User: An asparagine sits amid the binding site on my target, mitochondrial cardiolipin hydrolase from Panheteroptera. How does my minibinder meet it?

Target: MSKYMIPSLSDSFKAKRTLLVLGGCAVSLYLINKYLDKYLAGYFLRLKRQKGLDVLGINKLLTFGVSSRPCNGHKFKEFDCGNLDCNYGRLCYMLSFIENARVSVDICIYIITAKVFGDAIINAHRRGLRVRVIADSDMSFSAQSVINDLRLNEIPTRQRMSPYIMHHKFVLIDGHILLNGSMNFTMTGAFCNWENVMITTQPEMVKAFALAFQGLWEDFAPGNKTNTQEQQQHRKKTNIQNM

Starting binder: MSSRRTRRILRHIARHPEHYSPRAREIARRALRTGSPLTRGELRFVEPAFEINLRVEVEEALR

The two are predicted to dock like this:
């Protein structure tokens, strides 16, 4: 009968034991759930990459109009107003993708003369990124072209001596972001022309342009023998097709 | 008036300066020092920069 007179002592030991077990279970469940969340998050991101799903989800259209007039956002004459209804803001937004690149910048451009683009490209190279430039041969020799500055900075630049023009205007950032449109990388393109530039992370578009870039990169390799035949025809013909 | 997200972006830039452009670093340094809000141009610049770097960090972690 004394065992019935000590139920409070037995109950106290049971209560302490129960609390220790519940605490151990709660910690174990917390740790298991924490590790499972990390694993599942990583699995779903990898799955999204394998299926070509768009993680960043950028889809923007910039429409440049004919205007060098700054918007009201330039009170202290700052160049970047951030206003996408202003050509300055649109231009700076385009440039921000090159300036913010982490891995690579592939550029396929007909005409590049604007110093702001040249500086952004050179700075990307100085950050240790893989930078590659494909340009049109005739436009690369203009006095205002930045291609010489790119070469002086040891940026790989390829062109094809051809009677035909390379008329692309696109940039691939980190193999994931595409900028593509009508605009040459010139101050005229940004301020004196009606132009469009699409910015997208849509995986099928990015992959298609990456394949196009790589194909041109290989075709425009120095010493490619097909370049020699086109080079001879280029010397004999006018540059009317450069229009 | 900076939001919680804007402050997170600025702190990430300050903690990882090697992953950001000189302009992003200057914006973060000024804004964190003074408490001043970002201009529209500054916000338009650093917000995509953060999203790109977050994507790279996640991909690096999953290798």
């Amino acid at each position: 009968m004394s065992k019935y007179m000590i139920p409070s002592l037995s109950d106290s030991f049971k209560a302490k034991r129960t609390l220790l077990v519940l605490g151990g279970c709660a910690v174990s469940l917390y740790l298991i759930n924490k590790y499972l969340d990390k694993y599942l998050a990583g699995y779903f991101l990898r799955l999204k990459r394998q299926k070509g799903l768009d993680v960043l989800g950028i889809n923007k259209l910039l429409t440049f109009g004919v205007s060098s007039r700054p918007c009201n956002g330039h009170k202290f004459k700052e160049f970047d107003c951030g206003n996408l209804d202003c050509n300055y803001g649109r231009l700076c937004y385009m440039l921000s993708f090159i300036e913010n690149a982490r891995v690579s910048v592939d550029i396929c451009i007909y005409i590049i003369t604007a110093k702001v683009f040249g500086d952004a490209i050179i700075n990307a190279h100085r950050r240790g990124l893989r930078v590659r430039v494909i340009a049109d041969s005739d436009m690369s020799f203009s006095a205002q072209s930045v291609i010489n500055d790119l070469r002086l900075n040891e940026i790989p630049t390829r062109q094809r001596m051809s009677p035909y023009i390379m008329h692309h205007k696109f940039v691939l950032i980190d193999g994931h972001i595409l900028l593509n449109g009508s605009m040459n990388f010139t101050m005229t393109g940004a301020f004196c022309n009606w132009e469009n530039v699409m910015i997208t992370t849509q995986p099928e578009m990015v992959k298609a342009f990456a394949l196009a870039f790589q194909g041109l990169w290989e075709d425009f390799a120095p010493g490619n023998k097909t370049n020699t035949q086109e080079q001879q025809q280029h010397r004999k013909k006018t540059n009317i097709q450069n229009m | 008036m900076s939001s919680r997200r804007t402050r997170r972006i600025l702190r990430h830039i300050a903690r990882h300066p090697e992953h950001y452009s000189p302009r992003a670093r200057e914006i973060a340094r000024r804004a964190l020092r003074t408490g001043s809000p970002l201009t529209r141009g500054e916000l338009r610049f650093v917000e995509p920069a953060f999203e790109i770097n977050l994507r790279v960090e996640v991909e690096e972690a999953l290798r």

Advisor: That is target N100, against which the binder's third helix lays F45, A49 and I52. Every structure and binding outcome here is computed, not measured.

User: I'll compare each mutant with the best design so far, the reference. Mutated residues are the binder's, in helix 3 unless noted, and their partners are the target's. A49 touches N100, and E59 forms a salt bridge with target R49. Is A49R with E59S a stronger or weaker binder?

Advisor: Much weaker, as predicted, with no reliable placement on the target. Arginine may be too bulky beside N100, though neither mutation is isolated.

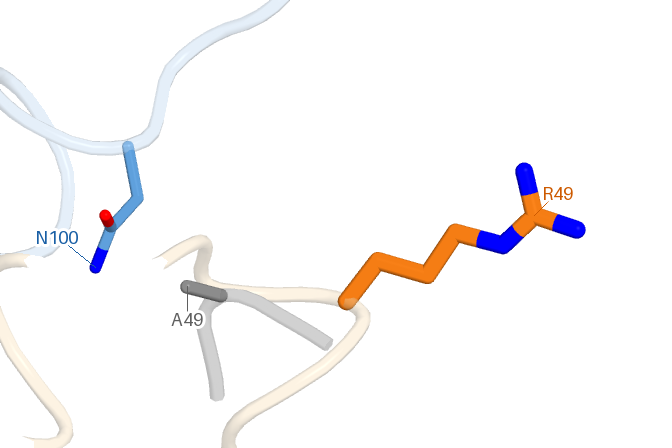
A49R overlaid on the reference pose near target N100, with the old side chain gray, the new orange and target residues blue. The close-ups each come from a single predicted structure, whose polar contacts are dashed; a bond that most other predictions lack is treated as absent in the text.

User: Loop residue H19 touches R102, R23 in helix 2 pairs with D80, and N53 hydrogen-bonds to R102. Does binding drop with H19L, R23L and N53G?

Advisor: Yes, predicted binding drops steeply, and the pose is uncertain. Losing both a salt bridge and a hydrogen bond could explain it.

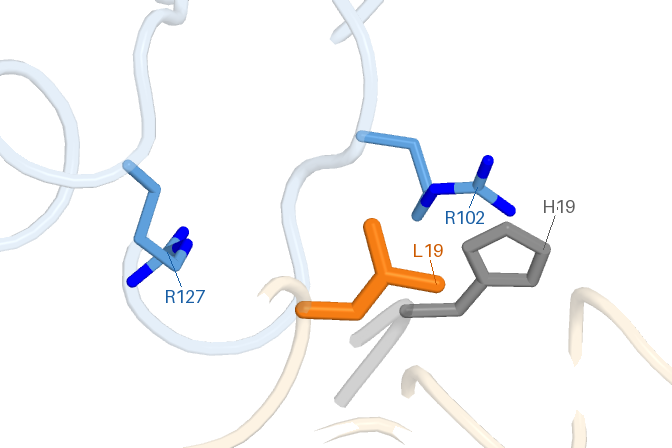
H19L overlaid on the reference pose near target R102 and R127.

User: Loop residue S21 grazes E99 and N100, and E51 grazes L56. Would S21P with E51F hurt the grip?

Advisor: No, the modelled grip improves greatly, making this the reference. P21 rests on N100, F51 meets G57, I58, I177 and T201, and binder I52 gains F97. A ring plausibly suits that largely nonpolar patch better than a carboxylate, while proline may steady the loop.

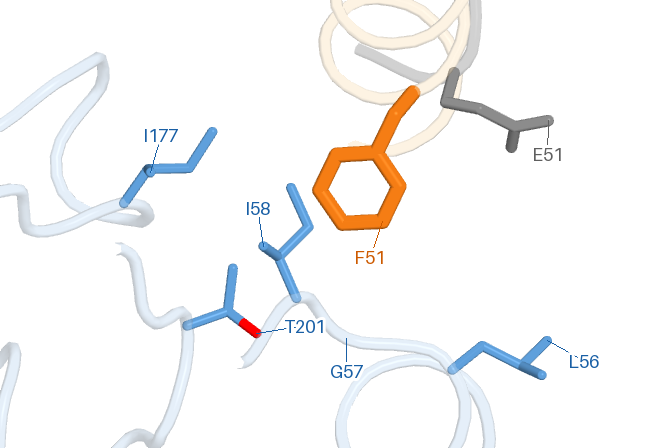
E51F among target L56, G57, I58, I177 and T201.

User: G41 skims D80, C81 and G82, F51 covers that patch, and A61 in the tail skims target R49. What do G41M, F51H and A61R do?

Advisor: They loosen the predicted interaction. M41 reaches D80 and C81, while R61 finds no lasting partner. H51 bonds to L56's backbone and keeps only I58 of the patch, suggesting histidine is too polar here.

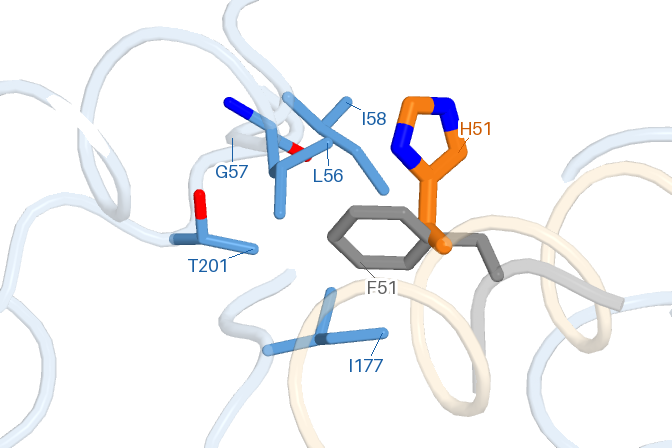
F51H beside target L56, I58 and I177.

User: R23 pairs with D80, while R44 bonds to G82's backbone and leans on L84 and Y93. Does R23E with R44K stick better?

Advisor: No, predicted binding is far worse, with no dependable pose. Glutamate probably repels D80, and lysine may not reproduce arginine's contacts.

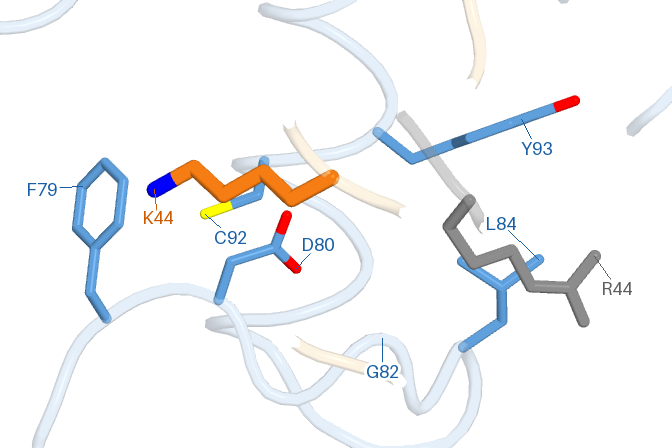
R44K overlaid on the reference pose near target G82, L84 and Y93.

User: G41 and R44 lie by G82, while F45 covers S96, E99 and N100. Is the G41E, R44K, F45D mutant stronger or weaker?

Advisor: Far weaker in the prediction, which cannot place it reliably. The new acids may be unwelcome near target D80 and E99.

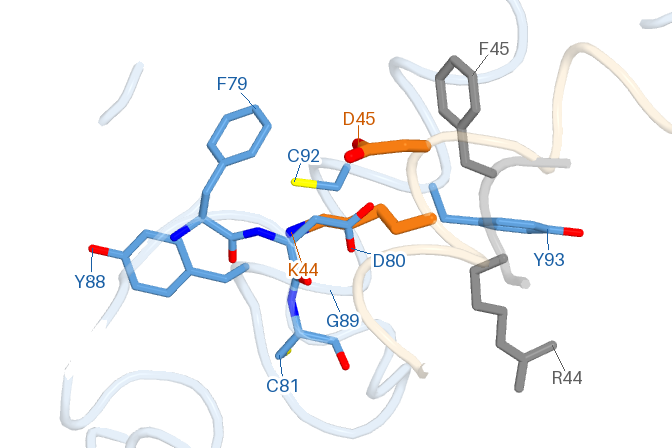
R44K and F45D overlaid on the reference pose, with target D80, C92 and Y93.

User: R23 holds D80, F45 lies against N100, and tail residue L62 has no regular partner. Does binding drop with R23M, F45M and L62M?

Advisor: Yes, computed binding falls sharply, leaving no trustworthy pose. Methionine offers neither arginine's charge nor phenylalanine's flat ring, and either loss could matter.

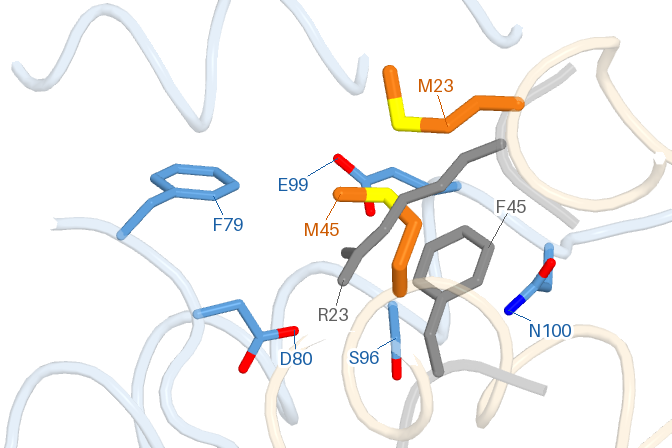
F45M and R23M overlaid on the reference pose near target D80, S96, E99 and N100.

User: H19 touches R102, P48 sits on Y93 and F97, and A61 skims target R49. Would H19R, P48V and A61G hurt the grip?

Advisor: No, the predicted grip is much better, and this becomes the reference. V48 adds S96 to both aromatic contacts, R19 stays on R102 despite their like charges, and G61 lies free. Binder P21 gains R127. Valine may fit better and regularize the helix, but it cannot claim sole credit.

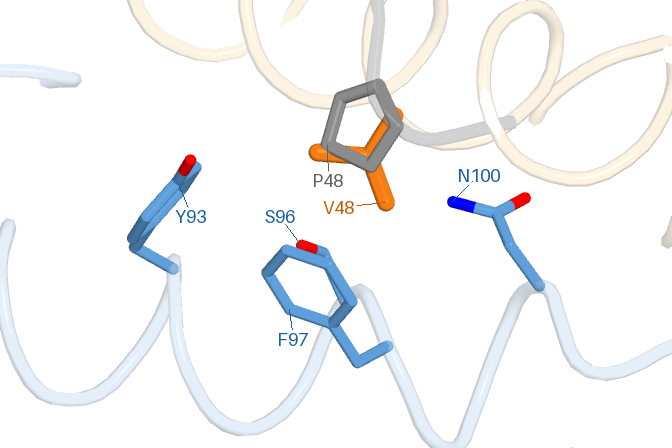
P48V against target Y93, S96 and F97.

User: R19 touches R102, and F45 and A49 both meet N100. What do R19H, F45Y and A49I do?

Advisor: They greatly loosen the modelled interaction. H19 makes a backbone hydrogen bond with R102 and I49 keeps N100, but Y45 hardly reaches it. The binder shifts, and its R23 loses D80, perhaps because larger side chains crowd N100.

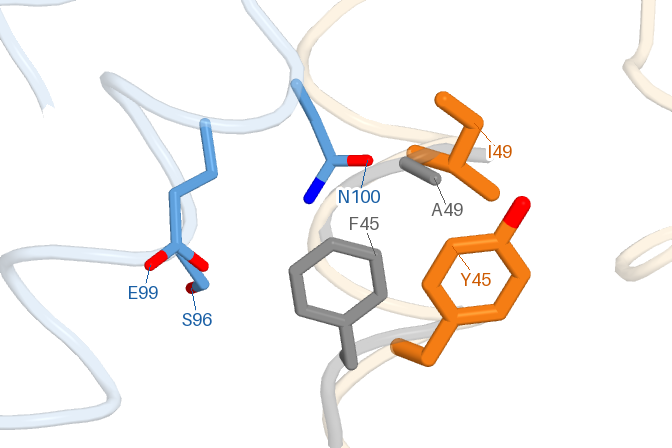
F45Y and A49I near target S96, E99 and N100.

User: V48 and I52 share F97, I52 also meets N100 and I177, and terminal R63 is free. Do V48T, I52T and R63S improve sticking?

Advisor: No, predicted binding worsens. T48 loses Y93, T52 only brushes its neighbours, and S63 stays free. Threonine is probably too polar for this surface, and too short at position 52.

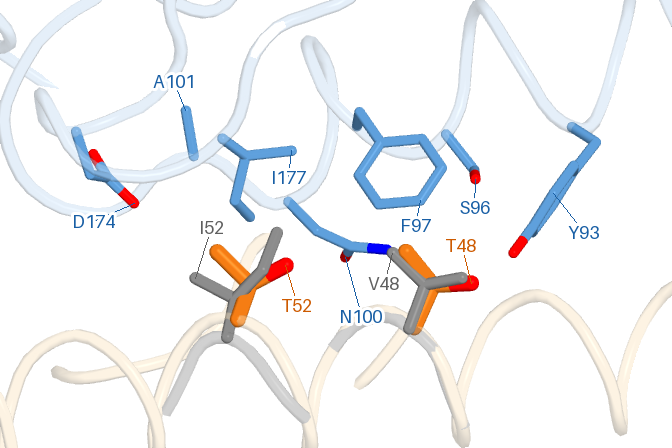
I52T and V48T near target Y93, F97, N100 and I177.

User: R44 and R55 bond to the backbones of G82 and L56 respectively, and E59 pairs with target R49. Is the R44M, R55Q, E59D mutant stronger or weaker?

Advisor: Weaker, by prediction. M44 touches G82 and Y93, Q55 bonds to target R49 and L56, and D59 bonds to H176. Methionine cannot donate the hydrogen bond to G82, which is one possible cause.

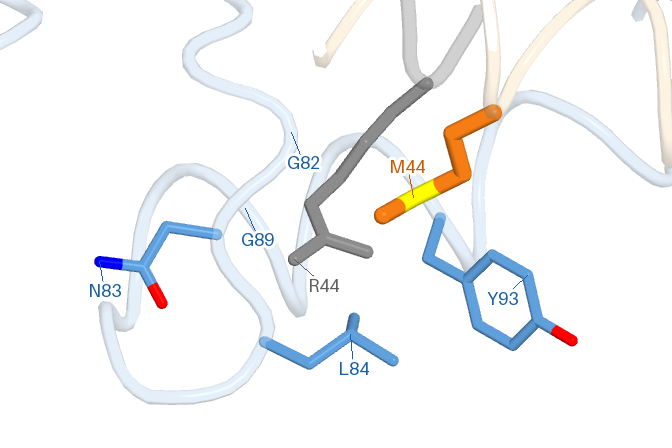
R44M beside target G82, L84 and Y93.

User: With R44 on G82, F45 across S96, E99 and N100, and E59 on target R49, does binding drop after R44K, F45K and E59I?

Advisor: Yes, it is expected to drop. K44 touches G82 and L84 without the hydrogen bond, K45 pairs with E99, and I59 meets L53 and H176. Binder R23 loses D80. The new salt bridge apparently cannot repay the losses.

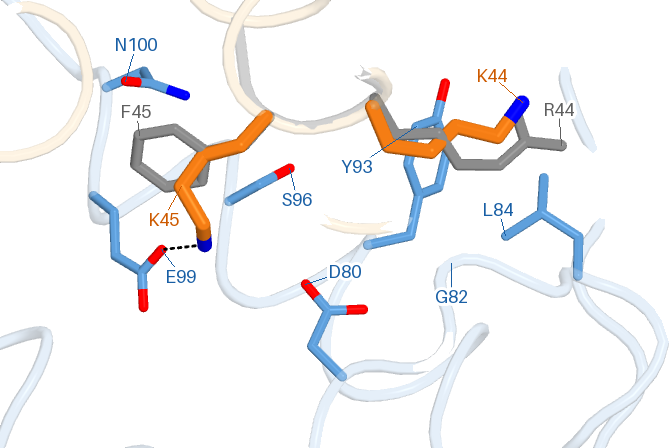
F45K and R44K near target D80, G82, E99 and N100.

User: R19 and V56 touch R102, while F51 lies on target L56, G57 and I58. Would R19D, F51W and V56E hurt the grip?

Advisor: Yes, the predicted grip weakens severely, with no convincing pose. Acids near R102 look attractive, so that pairing doesn't explain it. Tryptophan may be oversized.

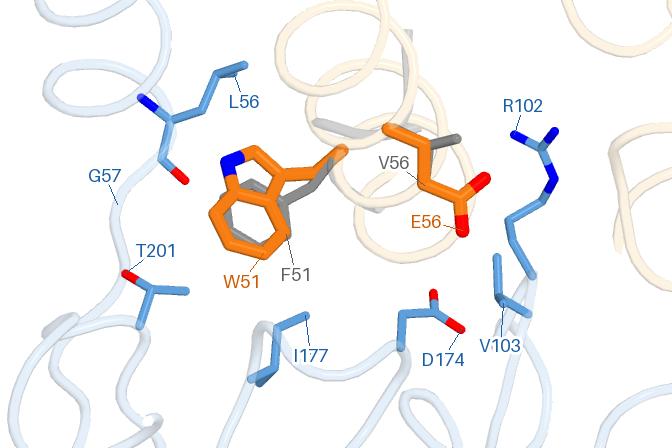
F51W and V56E overlaid on the reference pose near target L56, R102, D174 and I177.

User: What do F45K and F51L do, replacing the rings on N100 and I58?

Advisor: They loosen the computed interaction greatly. K45 again pairs with E99 as binder R23 loses D80, and L51 keeps L56 and I58 but not G57. At least one phenylalanine seems important, probably for its broad packing face.

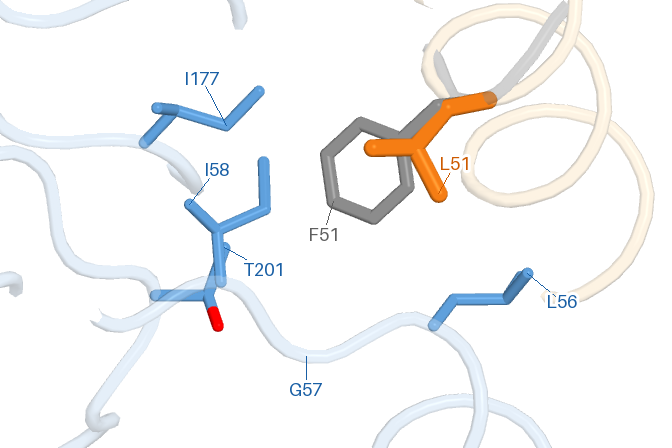
F51L beside target L56, G57 and I58.

User: F45 covers S96, E99 and N100, while L54 and R55 both contact target L56. Do F45D, L54I and R55A make it stick better?

Advisor: No, modelled binding is far worse, and the placement is unreliable. Aspartate may repel E99, and alanine cannot supply arginine's hydrogen bond.

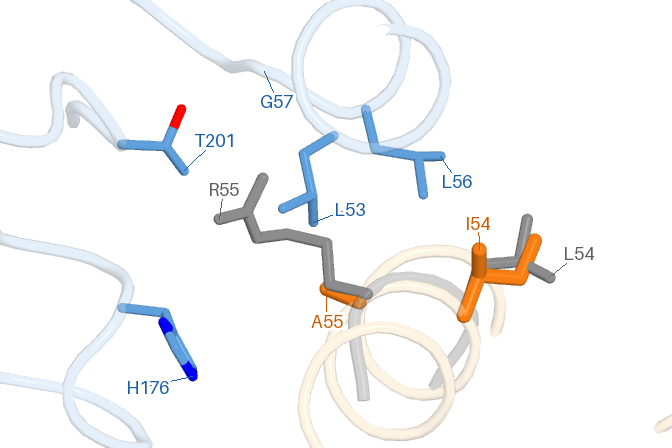
R55A and L54I overlaid on the reference pose near target L53, L56 and T201.

User: A49 touches N100, E59 meets target R49 and H176, and E60 has no stable partner. Is the A49G, E59A, E60Q mutant stronger or weaker?

Advisor: Stronger, as predicted, so it becomes the reference. G49 only brushes N100, A59 brushes target R49 and H176, and Q60 brushes R49. Elsewhere, binder F51, N53 and R55 gain packing on T201, R102 and L53 respectively. Smaller side chains may let the helix settle, and the E59 salt bridge appears dispensable.

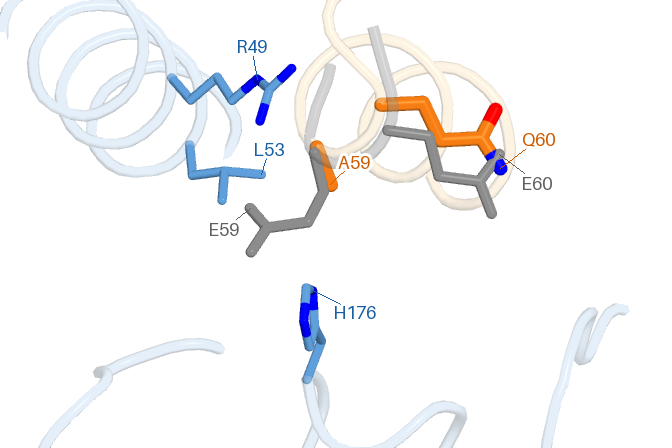
E59A and E60Q near target R49, L53 and H176.

User: Which design is best overall?

Advisor: That one, predicted to bind far better than the start. It carries H19R, S21P, P48V, A49G, E51F, E59A, E60Q and A61G.

Final binder: MSSRRTRRILRHIARHPERYPPRAREIARRALRTGSPLTRGELRFVEVGFFINLRVEVAQGLR

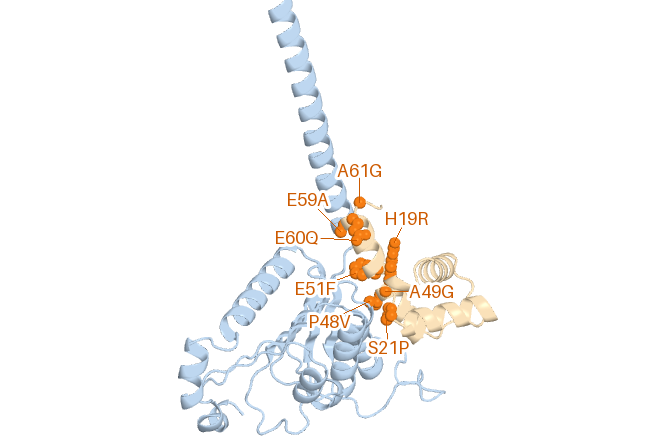
The final complex, with the target pale blue, the binder pale orange and side chains changed from the start as orange spheres.

User: What does this target want from a binder?

Advisor: The predictions favor a nonpolar face on helix 3: F45 against target N100, V48 and I52 around F97, and F51 over G57 and I58. At the edges, they favor binder P21 near N100, R23 paired with D80, N53 bonded to R102, and R44 and R55 bonded to the target's backbone.

Because the mutations come in groups, individual preferences remain inferences. They point toward keeping binder position 49 small and avoiding polar replacements at 48, 51 and 52, acids facing target D80 or E99, and swaps of either phenylalanine.